# Mutating a minibinder against a Calditrichota M48 peptidase

The target was an M48 family peptidase from a Calditrichota bacterium.

Target sequence: MNAELLNQISILKDSYKPAENLKLRVSYYPYKNINHTIRIRQKTIYIKISDKIQNAPADIQLAVTRILFDKLFRIPVDKKIRHEYLTYVDQNILPALPQIKRKANDHYRAEGKFFDLEEVFQIVNHSYFDGKISKPTLGWSLQNSTRRLAFYDHERDLIVVSRIFDSKRTPSAVIEFLMYHEILHILIPVEKKNGRRIIHPRNFRIEEEKFNEYEKVQKWLKKRMWKLRF

Starting binder: QRDPNFVRINPLLDRRIRINLNRIWFYIRLLRESDRGREELIRAVRELIRDTRRLLREVNVEEDIEERFRELVRQFEEVIA

This is the structural model for those sequences.
């Protein structure tokens, strides 16, 4: 760990009154997953940071140590700091893990030309889920896609909506339906795992049809997709 | 049981916990709305609760997430009583 970063972590430690009289030891550790730990032992604070972030910007590594100190001393973690760290992980660390295949620098944006997927999610969440669904990552597709109108990537906790719908011609109810549909895929996973099915597929269709304007949206989508093919 | 002098964080496990809580909440609502698939839903919620308890032994999450889990367990127990 470079001396400047270690000095910044030492200054940060001293901003916590319970830590003033404690020694500090900070190291990288080759965790298999993205783990970070903090422990107090014999008047010494030991911080082990995953070596997977050793090349991250200093402000990201400092954010991790602040999160660890805050949790250890029972101080609420600043949501902005937590968000910056989680964004870094999604963009830079998860793509490099062996079990996850995706392009580096794959940056999904929720803001579109005509629609903002964050606003769409909030409308759908409040209208259909009492505002109780924790927001996944949201983004428009990187290219125009007519094969998949939308999808959920459970590895990244990411809903993607096809950019072909970011258009003046698209009724807002269509974008809202696509969002609603993908949220249902999170809640009602349809794929079997080792012969075990959590919920019967008929329940998915029942919940899908609860969308206000369901038939109108289906007719619009059918007409739109037919035009795109021909 | 959590050691007060130790914290572990892991964003992948944190996400799995949050997804579990969304599913538990939704399945409790389905149990309240009808008797359709009641036994399957109860089994699914029990599995989600068990997985969430296991994960919470491995990683520290925000206090509001732990509180949400405890409240959802209470609501589930009420619904199946």
């Amino acid at each position: 760990m470079n001396a400047e970063l270690l000095n910044q972590i030492s200054i940060l430690k001293d901003s916590y009154k319970p830590a003033e009289n404690l020694k500090l030891r900070v190291s990288y550790y080759p965790y298999k997953n993205i783990n970070h730990t903090i422990r107090i032992r014999q008047k010494t604070i030991y911080i082990k940071i995953s070596d997977k972030i050793q090349n991250a910007p200093a402000d990201i590594q400092l954010a991790v140590t602040r999160i660890l100190f805050d949790k250890l001393f029972r101080i609420p973690v600043d949501k902005k700091i937590r968000h910056e760290y989680l964004t870094y992980v999604d963009q830079n660390i998860l793509p490099a893990l062996p079990q996850i295949k995706r392009k580096a620098n794959d940056h999904y944006r929720a803001e579109g030309k005509f629609f903002d997927l964050e606003e769409v999610f909030q409308i759908v969440n409040h209208s259909y889920f009492d505002g109780k669904i924790s927001k996944p990552t949201l983004g428009w597709s990187l290219q125009n896609s007519t094969r998949r109108l939308a999808f959920y990537d459970h590895e990244r906790d990411l809903i993607v909506v096809s950019r072909i719908f970011d258009s003046k011609r698209t009724p807002s109810a269509v974008i809202e339906f696509l969002m609603y549909h993908e949220i249902l895929h999170i809640l009602i996973p349809v794929e079997k795992k080792n012969g075990r099915r959590i919920i019967h597929p008929r329940n998915f269709r029942i919940e899908e049809e609860k969308f206000n304007e369901y038939e109108k949206v289906q007719k619009w989508l059918k007409k739109r997709m037919w035009k795109l093919r021909f | 049981q959590r050691d007060p002098n130790f914290v572990r964080i892991n964003p992948l496990l944190d996400r799995r916990i949050r997804i579990n809580l969304n599913r538990i909440w939704f399945y409790i609502r389905l149990l309240r709305e009808s008797d359709r698939g009641r036994e399957e839903l109860i089994r699914a919620v029990r599995e989600l609760i068990r997985d969430t308890r296991r994960l919470l032994r491995e990683v520290n999450v925000e206090e509001d997430i732990e509180e949400r889990f405890r409240e959802l367990v209470r609501q589930f127990e009420e619904v199946i009583a």

All structures and outcomes here are computed predictions, with no experimental confirmation.

## 1. N22K and R23I

The starting binder served as the parent. In its first helix, N22 lay against target I133 and hydrogen-bonded to the S134 backbone, while R23 bonded to the I186 backbone and rested on L187 and P189.

Predicted affinity barely moved, so the parent stayed. K22 traded I133 for a salt bridge to target D157, and I23 kept the nonpolar contacts without the hydrogen bond. The gains and losses may have canceled.

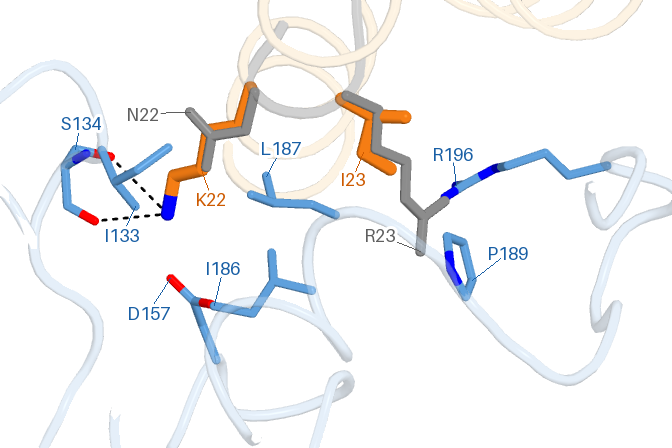
N22K and R23I near target I133, S134, D157, I186, L187 and P189, with old side chains gray, new ones orange and target residues blue. These views use one predicted model apiece and draw its polar contacts as dashes; the text follows the consensus of the predictions, so the two can differ.

## 2. F6L and R8Q

Both positions sat on the binder's short strand, which paired with a target strand. F6 covered target T37 and R39, and R8 also touched T37.

The mutant was computed to be neutral and was not kept. L6 reached the same two residues, suggesting that an aromatic ring was optional. Q8 hydrogen-bonded to target N35, while binder N10 lost its own bond to that residue.

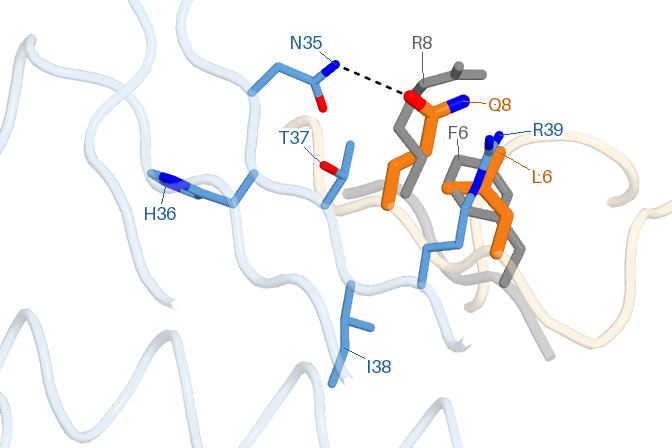
F6L and R8Q beside target residues N35 through R39.

## 3. E47D and V61T

E47, in the binder's second helix, formed a salt bridge with target R196. V61, in a loop, only grazed target K71.

By the model, this mutant was about as likely to bind as the parent, which remained. The shorter D47 lost the bridge, and T61 made a backbone hydrogen bond to K71. Either both interactions mattered little or one replaced the other.

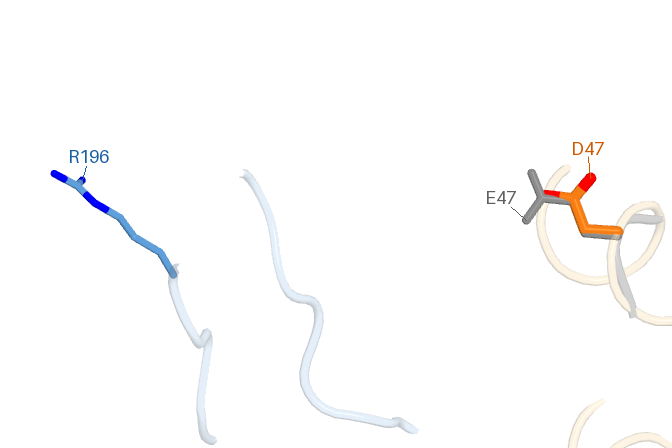
E47D with target R196.

## 4. F6W and F26L

Binder F6 lay across target T37 and R39. F26, in the first helix, nestled among target F129, L187, I188 and E207.

The modelled interface deteriorated, and the mutant was dropped. W6 kept only R39, and L26 kept only L187 and I188. Leucine may have been too short to fill this largely hydrophobic site, but the bulky tryptophan could equally have been responsible.

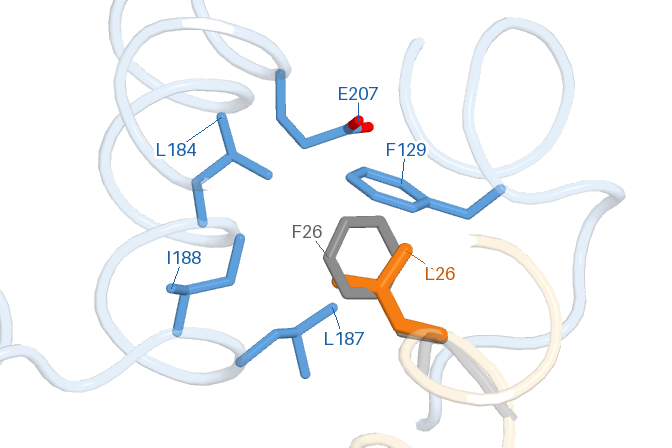
F26L among target F129, L184, L187, I188 and E207.

## 5. D3H and I19L

Near the binder's N-terminus, D3 formed a salt bridge with target R39. I19, in the first helix, leaned on target D157.

This pair was expected to hurt, so the parent stood. H3 sat against target P18 and F73 instead, and binder R2 and P4 picked up contacts with target R74. L19 left D157 and only brushed Y152 and I186. The lost bridge, the rearranged terminus or the looser fit at position 19 could each have contributed.

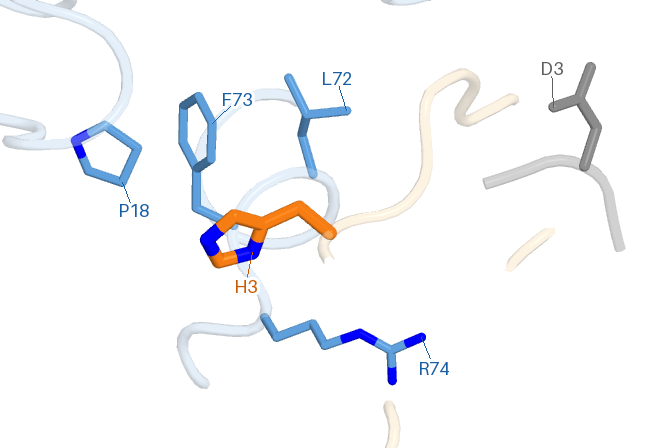
D3H near target P18, L72, F73 and R74, with the old binder laid onto the new pose.

## 6. D14T and R23Q

Along the binder's first helix, D14 paired with target R82, and R23 engaged the I186 backbone, L187 and P189.

Predicted affinity held roughly level, and neither mutation was adopted. T14 had no lasting target contact, which suggested that its salt bridge was dispensable. Q23 lost P189 but retained L187 and the hydrogen bond, something an amide can supply without a charge.

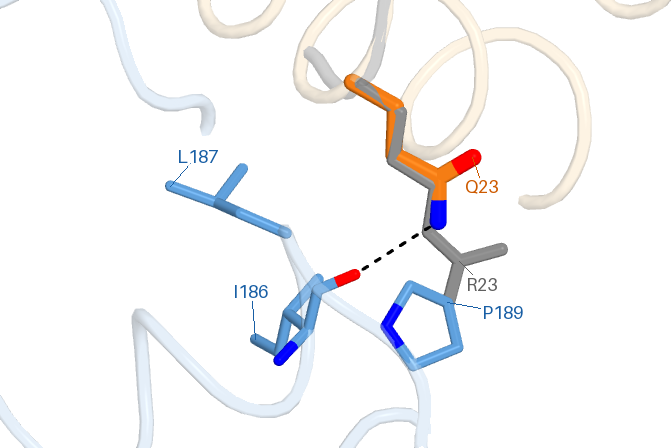
R23Q beside target I186, L187 and P189.

## 7. N22K and R36P

Binder N22 contacted target I133 and S134. R36, in the loop after the first helix, rested on target I206.

The modelled interface was essentially unchanged, and so was the parent. K22 again reached target D157, this time keeping I133, while P36 made no stable contact. That extra salt bridge had now appeared twice without a net benefit, perhaps because exposed ion pairs gain little over contact with water.

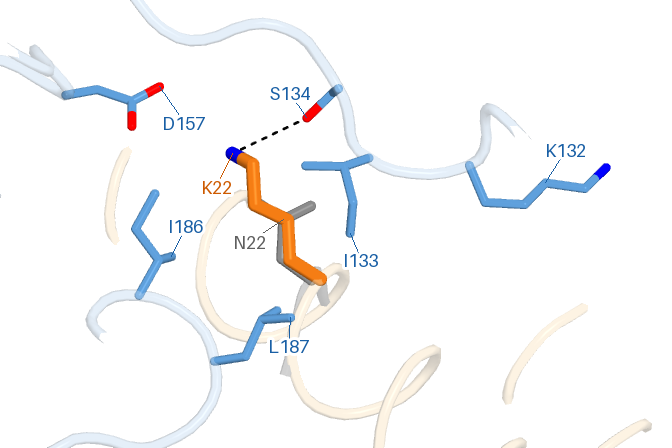
N22K with target K132, I133, S134, D157, I186 and L187.

## 8. F6M and E47D

These mutations replaced the binder ring lying on target T37 and R39 and shortened the acid paired with target R196.

Together they were expected neither to help nor to hurt, and were set aside. Flexible, nonpolar M6 covered both of the ring's partners. D47 again lost its bridge, strengthening the inference that R196 contributed little.

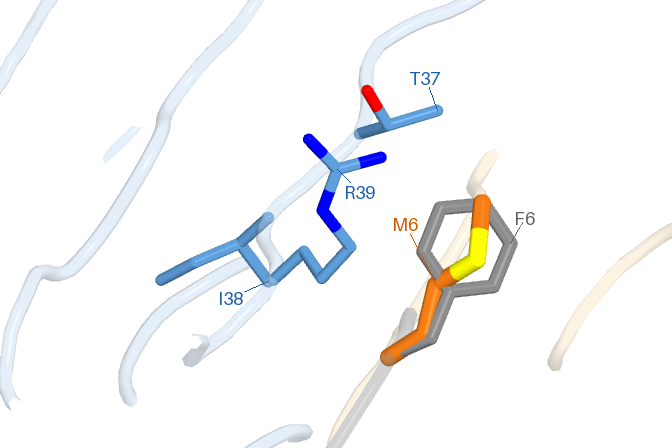
F6M against target T37, I38 and R39.

## 9. R8G and F26M

On the binder's strand, R8 touched target T37. In its first helix, F26 contacted target F129, L187, I188 and E207.

The computed effect was negligible, leaving the parent in place. G8 made almost no contact, so a side chain there seemed unnecessary. M26 lost F129 but, unlike leucine, still reached E207. Methionine's length may have suited the site better, although the two mutants also differed elsewhere.

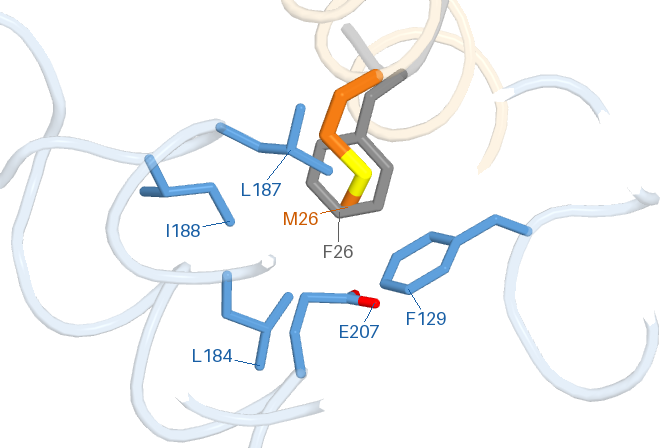
F26M among target F129, L184, L187, I188 and E207.

## 10. N5M and N22L

Binder N5, just before the strand, touched target I40 and shared a backbone-to-backbone hydrogen bond with it. N22 bonded to the target's S134 backbone beside I133.

Predicted affinity neither rose nor fell appreciably, and the parent was retained. M5 preserved both interactions, consistent with a bond that needs only main-chain atoms. L22 exchanged its hydrogen bond for packing against target K132, I133 and L187, while binder W25 lost I133. The added hydrophobic contact brought no evident gain.

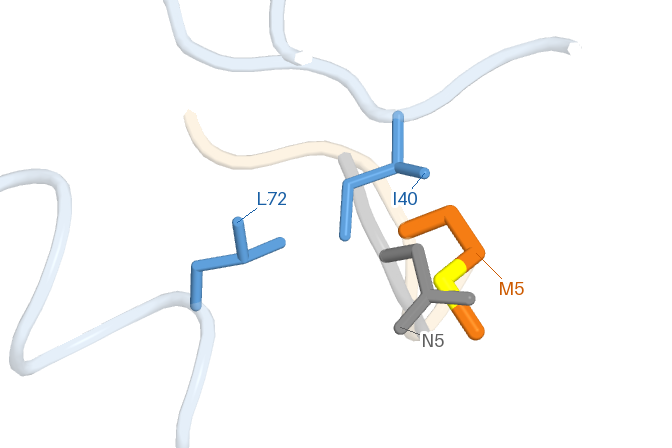
N5M near target I40 and L72.

## 11. P4T and R68A

Binder P4 only skimmed target L72. R68, in the third helix, hydrogen-bonded to target S134 and the K132 backbone.

The model left the likelihood of binding about the same, and the mutant went no further. T4 remained marginal, and A68 lost both bonds. Those peripheral polar contacts apparently added little.

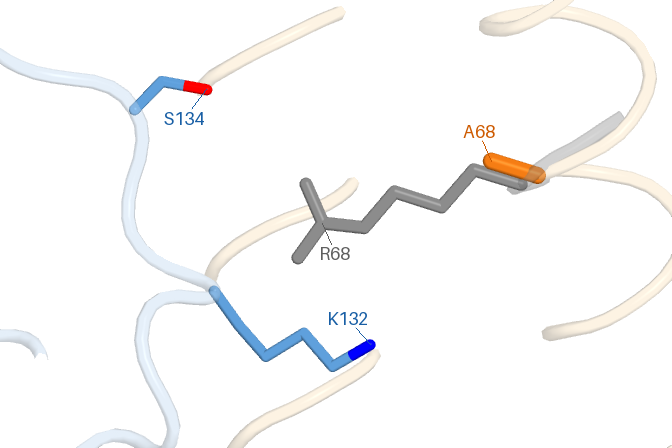
R68A beside target K132 and S134.

## 12. R23M and W25R

In the binder's first helix, R23 engaged target I186, L187 and P189, while W25 spread over F129, D130, K132 and I133.

Predicted affinity fell sharply, and the mutant was discarded. Neither new residue held a consistent contact. Binder F26 also lost target F129, and Y27 lost I198 and I199, so the disruption extended along the helix. Since isoleucine and glutamine had been tolerated at position 23, replacing the broad tryptophan ring with a charged chain was the likelier cause, though it was never tested alone.

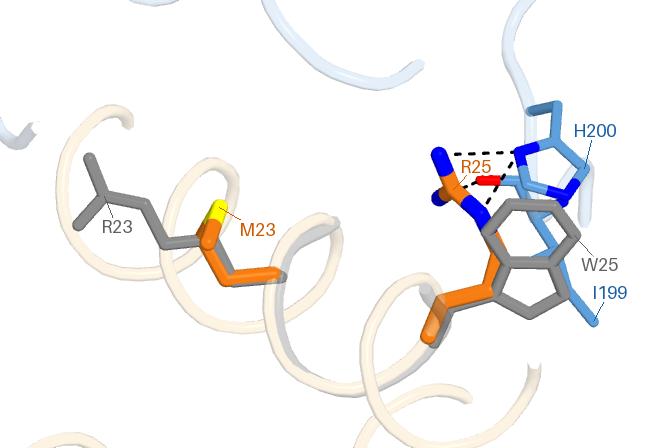
W25R and R23M with target I199 and H200, showing the old binder laid onto the new pose.

## 13. F6Y and V61A

Binder F6 sat on target T37 and R39, and loop residue V61 lay at the fringe of target K71.

The modelled interface was comparable to the parent's, which carried on. Y6 kept both partners, as leucine and methionine had, and A61 stayed barely in contact. Only tryptophan had lost T37, hinting at a permissive surface with a size limit.

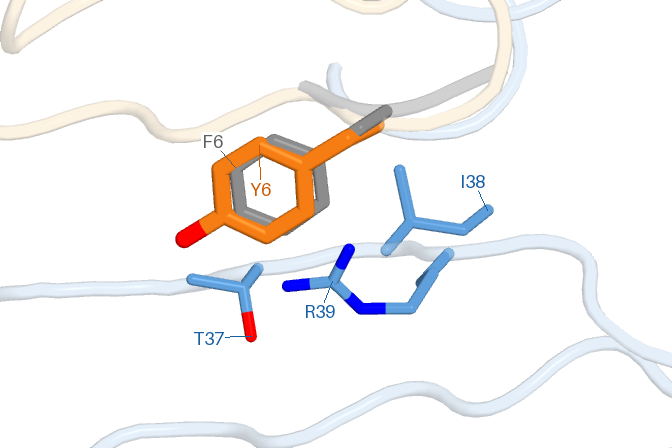
F6Y against target T37, I38 and R39.

## 14. N22S and D64E

Binder N22 touched target I133 and bonded to the S134 backbone. D64, in the third helix, had no regular target partner.

The pair was computed to be favorable, and this mutant became the parent. S22 kept both of asparagine's interactions, and E64 still made none. Binder L30 gained target E207, but it had done so in neutral mutants too, so the contacts did not explain the result. Serine may have fitted more easily than asparagine, lysine or leucine, or glutamate, a better helix former than aspartate, may have steadied the binder.

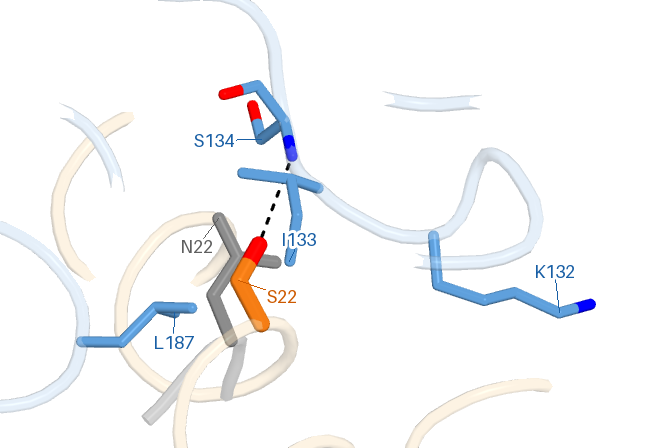
N22S with target K132, I133, S134 and L187.

## 15. R18Q and L21N

In the new parent's first helix, R18 sat close to another positive charge, target R82. L21 had no persistent contact with the target.

Predicted affinity rose, and both mutations were carried forward. Q18 only brushed target S134, and N21 remained out of contact. Elsewhere, binder R15 gained a salt bridge to target D157, and binder E62 settled against R82. Relief of charge repulsion was a plausible reason, though a contribution from L21N could not be excluded.

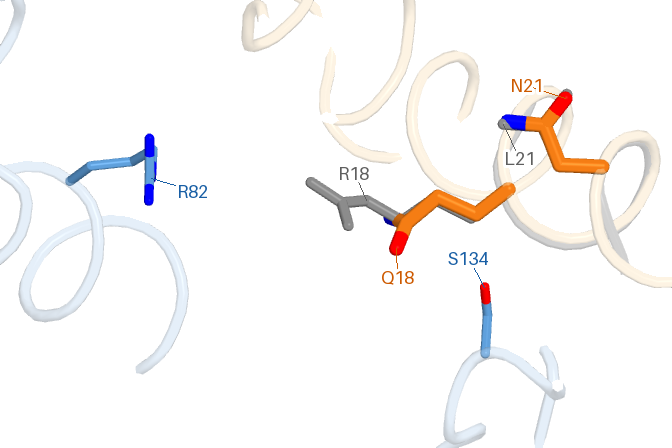
R18Q and L21N with target R82 and S134.

## 16. R15T and R36L

Binder R15 now bridged target D90 and D157 and hydrogen-bonded to T137. Loop residue R36 lay on target I206, near the like-charged R202.

The computed outcome was about even, so the parent was kept. T15 merely touched D157, binder I19 lost that contact, and L36 packed against R202. Removing a repulsion may have offset the lost salt bridges, or neither may have mattered much.

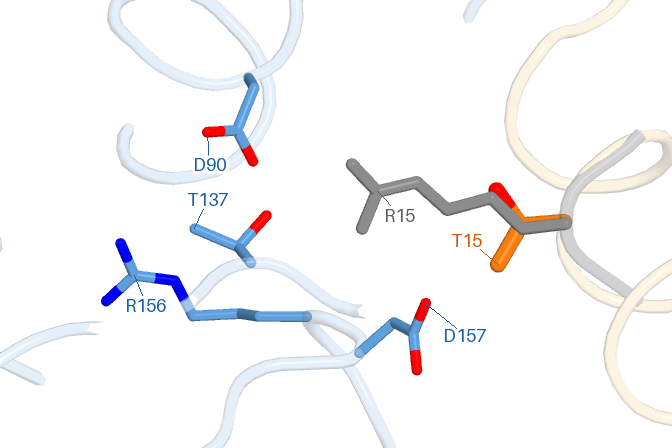
R15T among target D90, T137, R156 and D157.

## What the predictions favor

The best design was mutant 15, carrying R18Q, L21N, N22S and D64E. Its modelled interface was confident, and it was predicted to be far more likely to bind than the starting design.

Final binder: QRDPNFVRINPLLDRRIQINNSRIWFYIRLLRESDRGREELIRAVRELIRDTRRLLREVNVEEEIEERFRELVRQFEEVIA

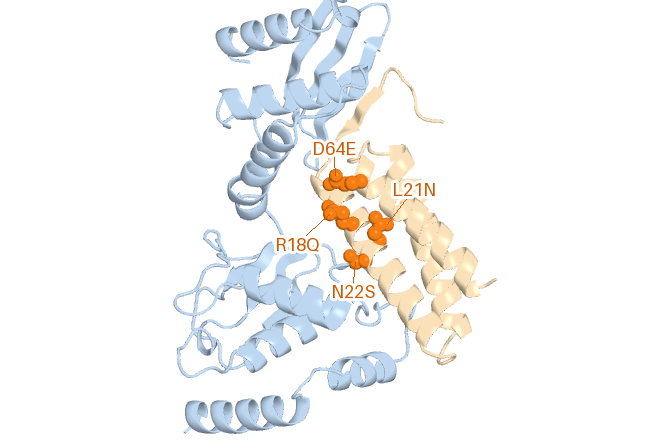
The final complex, with the target pale blue, the binder pale orange and side chains that differ from the start as orange spheres.

The predictions favor keeping two contact regions. In one, binder N5, V7 and I9 paired through their backbones with target I40, I38 and H36, while the nonpolar V7 and I9 side chains met target I67, L68, K71 and L72 between them. Those two residues were never mutated, so their importance is inferred from structure. Position 6 accepted phenylalanine, tyrosine, leucine or methionine, whereas tryptophan was suspect.

In the other, the first helix laid W25, F26 and Y27 across target F129, I133, L187, I188 and I199. The model favors a large aromatic at 25 and phenylalanine or methionine at 26, with arginine at 25 and leucine at 26 best avoided. Position 23 tolerated arginine, glutamine or isoleucine against target L187.

Around these regions, the predictions favor a small polar residue at 22 and no positive charge at 18 near target R82, remembering that each arrived with a second mutation. They also caution against changing D3 and I19 together. Outlying salt bridges and hydrogen bonds often came and went with little computed effect, so preserving strand pairing and aromatic packing, and avoiding like charges near R82, appeared more useful than adding ion pairs.